Biochemist: How does a binder grip a site where an aromatic ring, an isoleucine and cysteines lie among lysines and arginines? Our target is a 2Fe-2S iron-sulfur cluster-binding protein from Eubacteriales, or possibly one domain of it.

Target: MKGNVVTLTSNNRETILKIAKEQNIKIKSFCKRGICGRCLVKVIDGNVSRPTEKEIKKIGQSGIKEGYRLACQTQFSGRLKLEV

Starting binder: SKKLRLKKKFRKIRKTVRKLYNAFKNGKLKKLKGYTEEDFENLRAMVIMLDYYGENDSVSEEELEEGKDDLKEGVKQFSPILAKFLRKLLKQL

This is the structural model for those sequences.
Amino acid sequence: MKGNVVTLTSNNRETILKIAKEQNIKIKSFCKRGICGRCLVKVIDGNVSRPTEKEIKKIGQSGIKEGYRLACQTQFSGRLKLEV
Amino acid sequence: SKKLRLKKKFRKIRKTVRKLYNAFKNGKLKKLKGYTEEDFENLRAMVIMLDYYGENDSVSEEELEEGKDDLKEGVKQFSPILAKFLRKLLKQL
């Protein structure tokens, strides 16, 4: 499904979900533990943390190669462009 | 043991939540006032959490306790009618 493209910025290394909340950008979530998959986003541009074991189990290696990540698990600093 | 008792409670609650999810999926819940499409997706997420905690033997007792708290916090994301019902249901934990 196509979603909205947003740009996030952070001076500190934080999760995508936390930064989005601080910038009033809505990302759906429920468990926030990498279990339920509700916070799935697609990274378009920017550097992000290595995939967690829970992300690999939930998304699969092919999905991660396409840029899919769990916003509650993935950290970044600097500028990040993503589809929510 | 305490871990096994908690896992059994997760599985018991899963049975009820899965019924709600299936009722929504079949259109029965969507026709009633006060329920939203967000409720449908949140019920799906809740079933996934309950399945993880109820069936995954690798989950520690500490993680199970965190799961209990996370489920109760997640109830706040439901519409008022479902939140009231789910809050009562989760008191078993």
């Amino acid at each position: 499904m196509k979603g909205n493209v947003v740009t996030l910025t952070s001076n500190n290394r934080e999760t995508i979900l936390k930064i989005a909340k601080e910038q009033n950008i809505k990302i759906k979530s429920f468990c926030k533990r990498g279990i339920c998959g509700r916070c799935l986003v697609k990274v378009i541009d920017g550097n992000v943390s290595r995939p967690t074991e829970k992300e690999i189990k939930k998304i699969g290696q092919s999905g991660i190669k396409e840029g899919y990540r769990l916003a509650c698990q993935t950290q970044f600093s600097g500028r990040l462009k993503l589809e929510v | 043991s305490k871990k096994l008792r908690l896992k059994k409670k997760f599985r018991k609650i899963r049975k009820t939540v899965r019924k709600l999810y299936n009722a929504f999926k079949n259109g029965k819940l969507k026709k009633l006032k006060g329920y939203t499409e967000e409720d449908f997706e949140n019920l799906r997420a809740m079933v996934i959490m309950l399945d993880y905690y109820g069936e995954n033997d690798s989950v520690s007792e500490e993680e199970l306790e965190e799961g209990k708290d996370d489920l109760k916090e997640g109830v706040k994301q439901f519409s008022p009618i479902l939140a009231k019902f789910l809050r009562k249901l989760l008191k078993q934990l």

Structural biologist: It has to cover nonpolar groups while accommodating the positive charges around them. The target's loops present Phe30, Cys31, Ile35 and Cys36 alongside Lys28, Arg33 and Arg38, while Lys54, Lys57 and Lys58 are helical. The binder faces them mainly with its second and third helices. All structures and outcomes here come from a prediction model, with nothing measured in an assay.

Biochemist: Taking the starting binder as the baseline, what does Y52D+D70Q do?

Structural biologist: That variant is expected to be a weaker binder. On helix 2, Asp52 still meets the target's Ile35, but offers a charge in place of a ring. On helix 3, Gln70 gives up the salt bridge to the target's Arg33, which now engages the binder's Tyr53 and Glu63. Either substitution could be responsible.

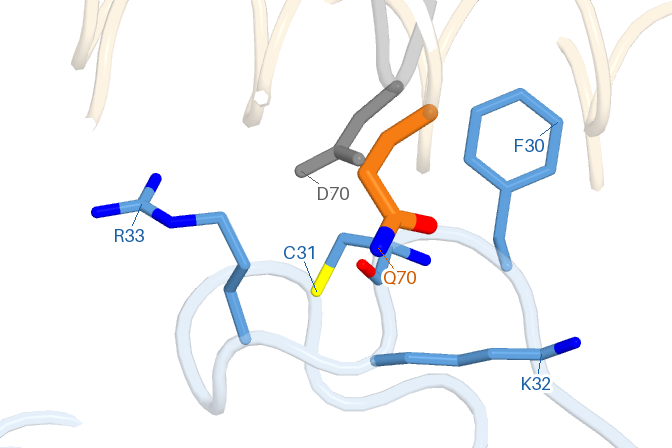
D70Q beside the target's Phe30, Cys31, Lys32 and Arg33, with the old side chain gray, the new one orange and target residues blue, as in every close-up. Throughout, dashed lines are the polar contacts of just the one model drawn; some don't hold up in repeat predictions, and the text doesn't count them.

Biochemist: What about E66L, on helix 3?

Structural biologist: The model finds it about as likely to bind. Glu66 forms a salt bridge with the target's Arg33, whereas leucine makes no lasting contact. That bridge seems dispensable, perhaps because the binder's Asp70 also pairs with Arg33.

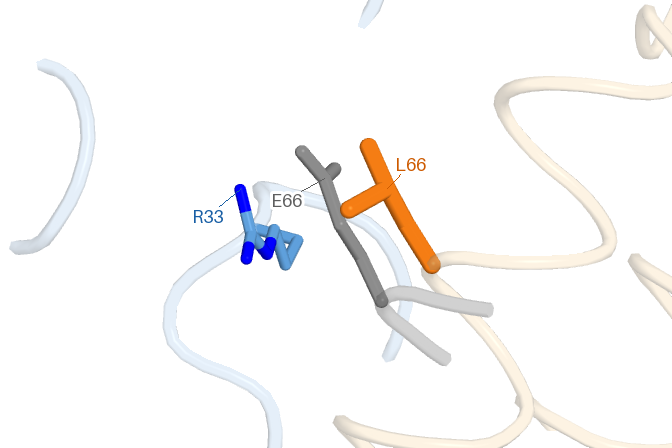
E66L with the target's Arg33.

Biochemist: And E63W, on the same helix?

Structural biologist: By the model, it is less likely to bind. Tryptophan lies against the target's Arg33 and Lys54 but cannot reproduce the glutamate's salt bridge to Lys54. Charge pairing appears to be worth more here than added surface.

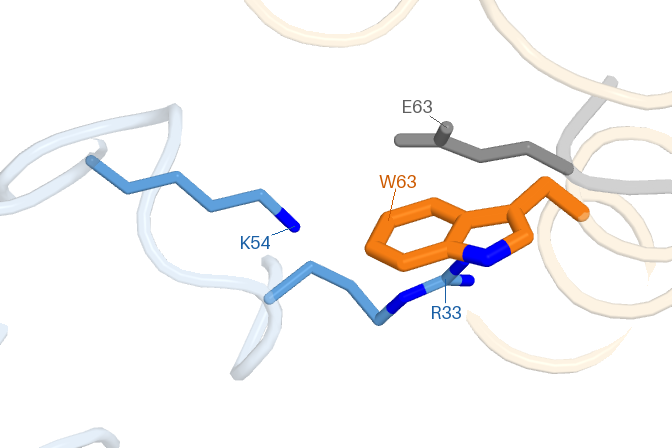
E63W with the target's Arg33 and Lys54.

Biochemist: How does I48M fare, on helix 2?

Structural biologist: We should expect a weaker binder. Ile48 rests against the target's Ile35 and Cys36, and methionine keeps only Cys36. The branched side chain probably fits this spot better than a flexible one.

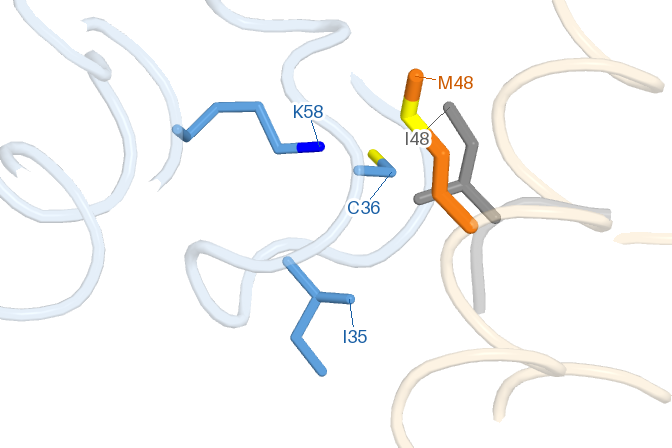
I48M with the target's Ile35, Cys36 and Lys58.

Biochemist: And E41G+Y53F, both on helix 2?

Structural biologist: Predicted binding hardly changes. Gly41 loses most of the glutamate's contact with the target's Arg38, and Phe53 leaves the target's Ile35 and only grazes Arg33. The binder's Glu63 gains a salt bridge to Arg33, which may compensate.

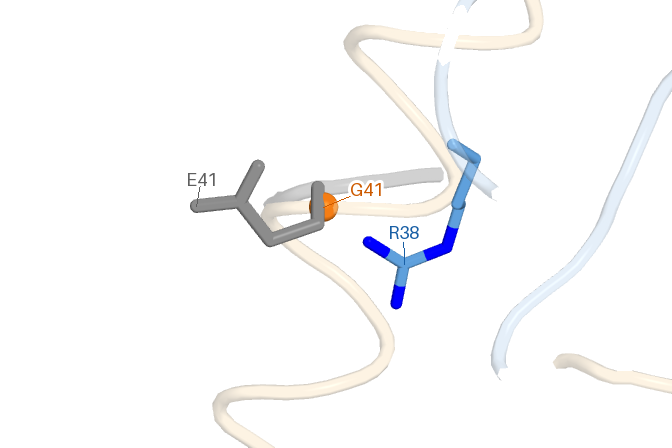
E41G with the target's Arg38.

Biochemist: What happens with M49E+Q77F, on helices 2 and 3?

Structural biologist: It is far less likely to bind, by the model, which cannot settle on a reliable complex. In the baseline, Met49 covers the target's Phe30 and Cys31, while Gln77 just brushes Ser29 and Phe30. Burying a charge at 49 is a plausible cause, but the new ring at 77 could also interfere.

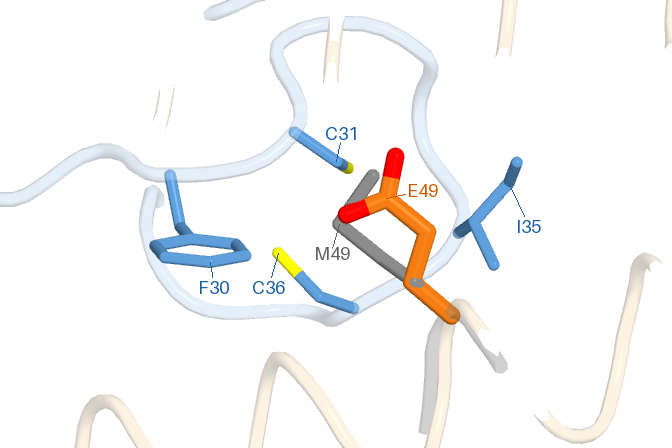
M49E with the target's Phe30, Cys31, Ile35 and Cys36.

Biochemist: And N42D+F78Y?

Structural biologist: A much weaker binder is expected. Asn42, on helix 2, both touches the target's Phe30 and hydrogen-bonds to Arg38. Aspartate makes a salt bridge with Arg38 but loses Phe30. Tyr78, in a loop, keeps the phenylalanine's contact with Phe30, while the binder's Glu63 loses the target's Lys54. The new bridge apparently cannot offset the rest, though neither substitution is isolated.

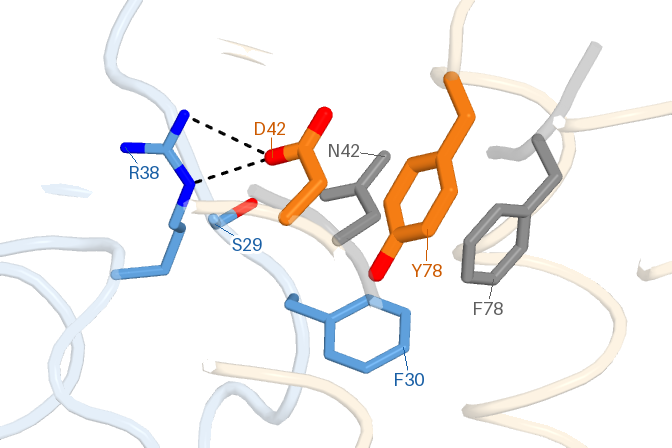
N42D and F78Y with the target's Ser29, Phe30 and Arg38.

Biochemist: What does E41T do?

Structural biologist: It makes binding less likely in the model. Threonine trades the glutamate's packing against the target's Arg38 for a hydrogen bond, and the binder's Glu38 loses its salt bridge to the target's Lys28. That loss may matter, as may threonine's poor fit in helices.

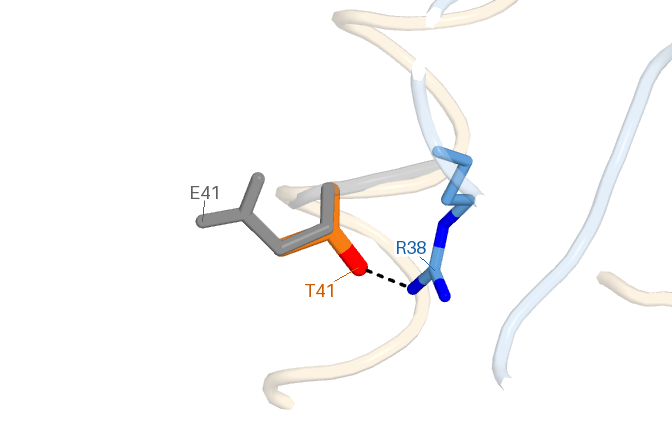
E41T with the target's Arg38.

Biochemist: And E41M?

Structural biologist: This one is expected to bind much like the baseline. Methionine lies along the target's Arg38 as glutamate does, and the binder's Glu38 adds contact with the target's Lys28. The charge at 41 seems unnecessary.

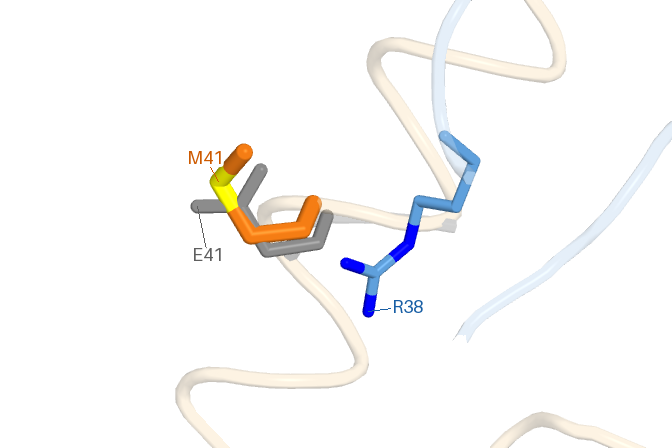
E41M with the target's Arg38.

Biochemist: What about E41Y?

Structural biologist: Again, the predicted likelihood of binding stays level. The ring rests on the target's Arg38, with the same added contact between binder Glu38 and target Lys28. Position 41 appears to accept quite different shapes, threonine excepted.

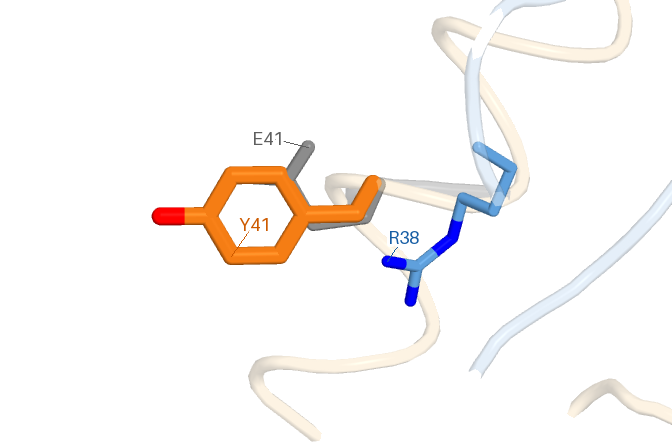
E41Y with the target's Arg38.

Biochemist: How does M49W+D70I turn out?

Structural biologist: The expectation is a weaker binder. Trp49 reaches the target's Cys31 and Ile35 but abandons Phe30. Ile70 touches Cys31 and Arg33 without the salt bridge. Elsewhere, the binder's Asn42, Ile48 and Glu63 lose the target's Phe30, Ile35 and Lys54, respectively, suggesting that the added bulk shifts the fit.

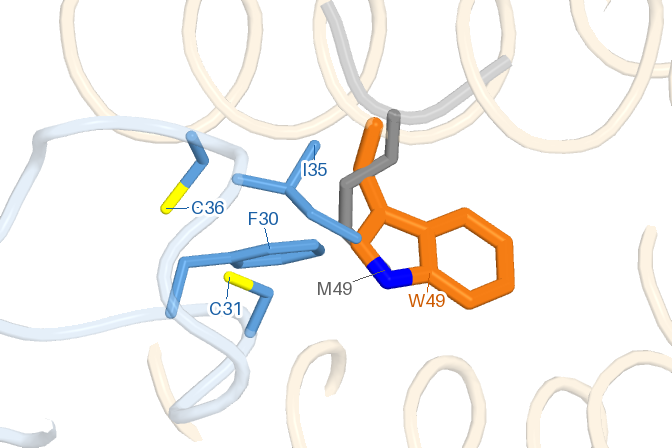
M49W with the target's Phe30, Cys31, Ile35 and Cys36.

Biochemist: And E38Y+F78Y?

Structural biologist: The model rates it less likely to bind. On helix 2, the binder's Glu38 bridges the target's Lys28 and Arg38, whereas tyrosine merely skims Arg38. Tyr78 stays on the target's Phe30, and the binder's Gln77 gains a hydrogen bond to that residue's backbone. The lost charge pairs could explain this, but so could the hydroxyl at 78.

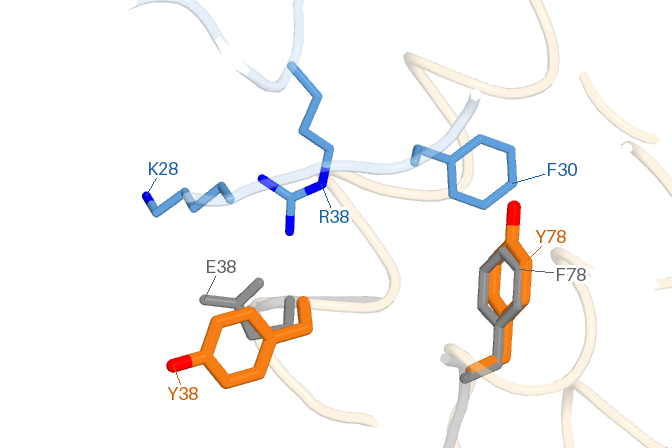
E38Y and F78Y with the target's Lys28, Phe30 and Arg38.

Biochemist: What comes of N42S+Q77I?

Structural biologist: It is expected to be a far weaker binder. Ser42 loses both the contact with the target's Phe30 and the hydrogen bond to Arg38, although the binder's Ile77 and Leu71 now meet Phe30. Both variants replacing Asn42 do badly, which hints that its dual role matters, but each carries another substitution.

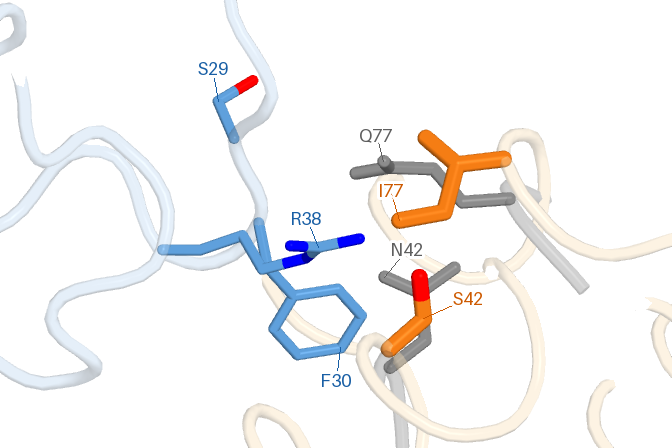
Q77I and N42S with the target's Ser29, Phe30 and Arg38.

Biochemist: And A45K, on helix 2?

Structural biologist: Binding becomes far less likely, by the model, and no dependable arrangement emerges. Ala45 sits against the target's Phe30 and Cys36, near Arg38. Lysine probably crowds that space and brings a repelling charge.

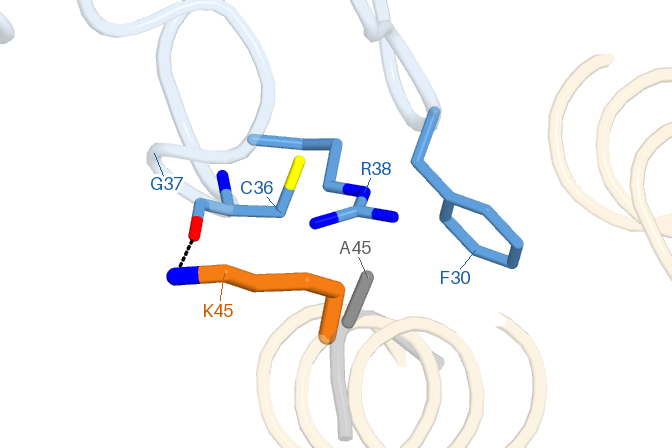
A45K with the target's Phe30, Cys36, Gly37 and Arg38.

Biochemist: And N56D, in the loop after helix 2?

Structural biologist: This variant is expected to be a stronger binder. Asn56 has no persistent target contact, while aspartate forms a salt bridge with the target's Lys57, probably an extra anchor at the edge of the site. The binder's Gln77 also gains a hydrogen bond to the backbone of the target's Phe30, though binder Glu66 loses some contact with target Arg33. N56D joins the baseline.

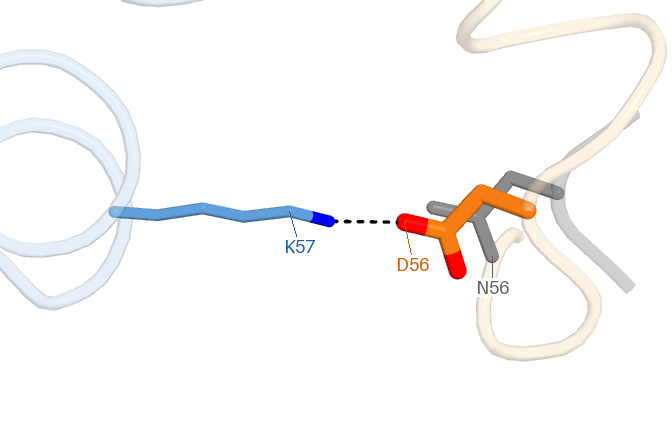
N56D with the target's Lys57.

Biochemist: On that baseline, what does A45D+G74L do?

Structural biologist: It is far more likely to bind, by the model, and both substitutions are kept. Asp45 retains alanine's contacts with the target's Phe30 and Cys36 and adds a salt bridge to Arg38, so a short acid seems to suit the place where lysine does not. On helix 3, Leu74 leans on Phe30, which glycine scarcely reaches.

The target's Arg38 also changes partners. It loses its bridge to the binder's Glu38, swaps packing against Glu41 for a backbone hydrogen bond, and ends up near the like-charged Arg44. The gain cannot be divided between the two substitutions.

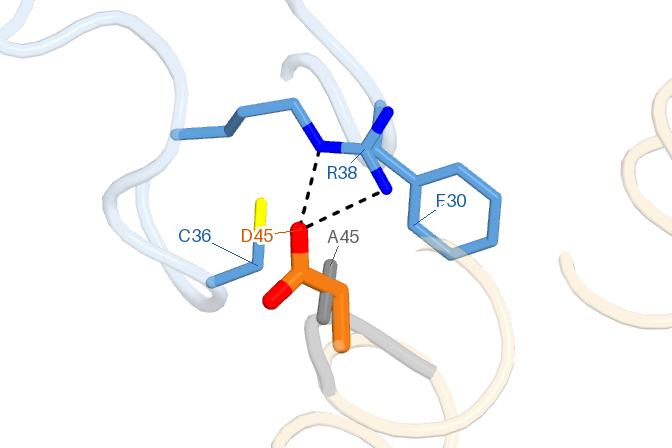
A45D with the target's Phe30, Cys36 and Arg38.

Biochemist: Which design is best overall?

Structural biologist: The one carrying A45D+N56D+G74L. It is expected to be a far stronger binder than the start, and its interface is predicted with confidence.

Final binder: SKKLRLKKKFRKIRKTVRKLYNAFKNGKLKKLKGYTEEDFENLRDMVIMLDYYGEDDSVSEEELEEGKDDLKELVKQFSPILAKFLRKLLKQL

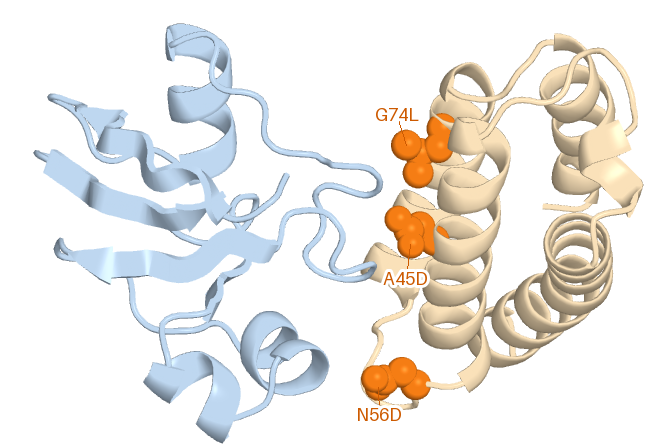
The whole final complex, with the target pale blue, the binder pale orange and side chains that differ from the start as orange spheres.

Biochemist: So what does this target want from a binder?

Structural biologist: The predictions favor a close nonpolar cover with well-placed acids. The binder's Met46, Met49, Leu74 and Phe78 surround the target's Phe30, helped by Gln77 and by Asn42, which also hydrogen-bonds to Arg38. A branched Ile48 and the rings of Tyr52 and Tyr53 meet the target's Ile35. The binder's Asp45, Asp56, Glu63 and Asp70 pair with the target's Arg38, Lys57, Lys54 and Arg33, respectively. Binder positions 41 and 66 look more forgiving.

The predictions argue against lysine at 45, methionine at 48, tryptophan at 63 and threonine at 41. Less certainly, since the evidence comes from paired substitutions, they discourage replacing Asn42, putting an acid at 49 or 52, or adding bulk at 49.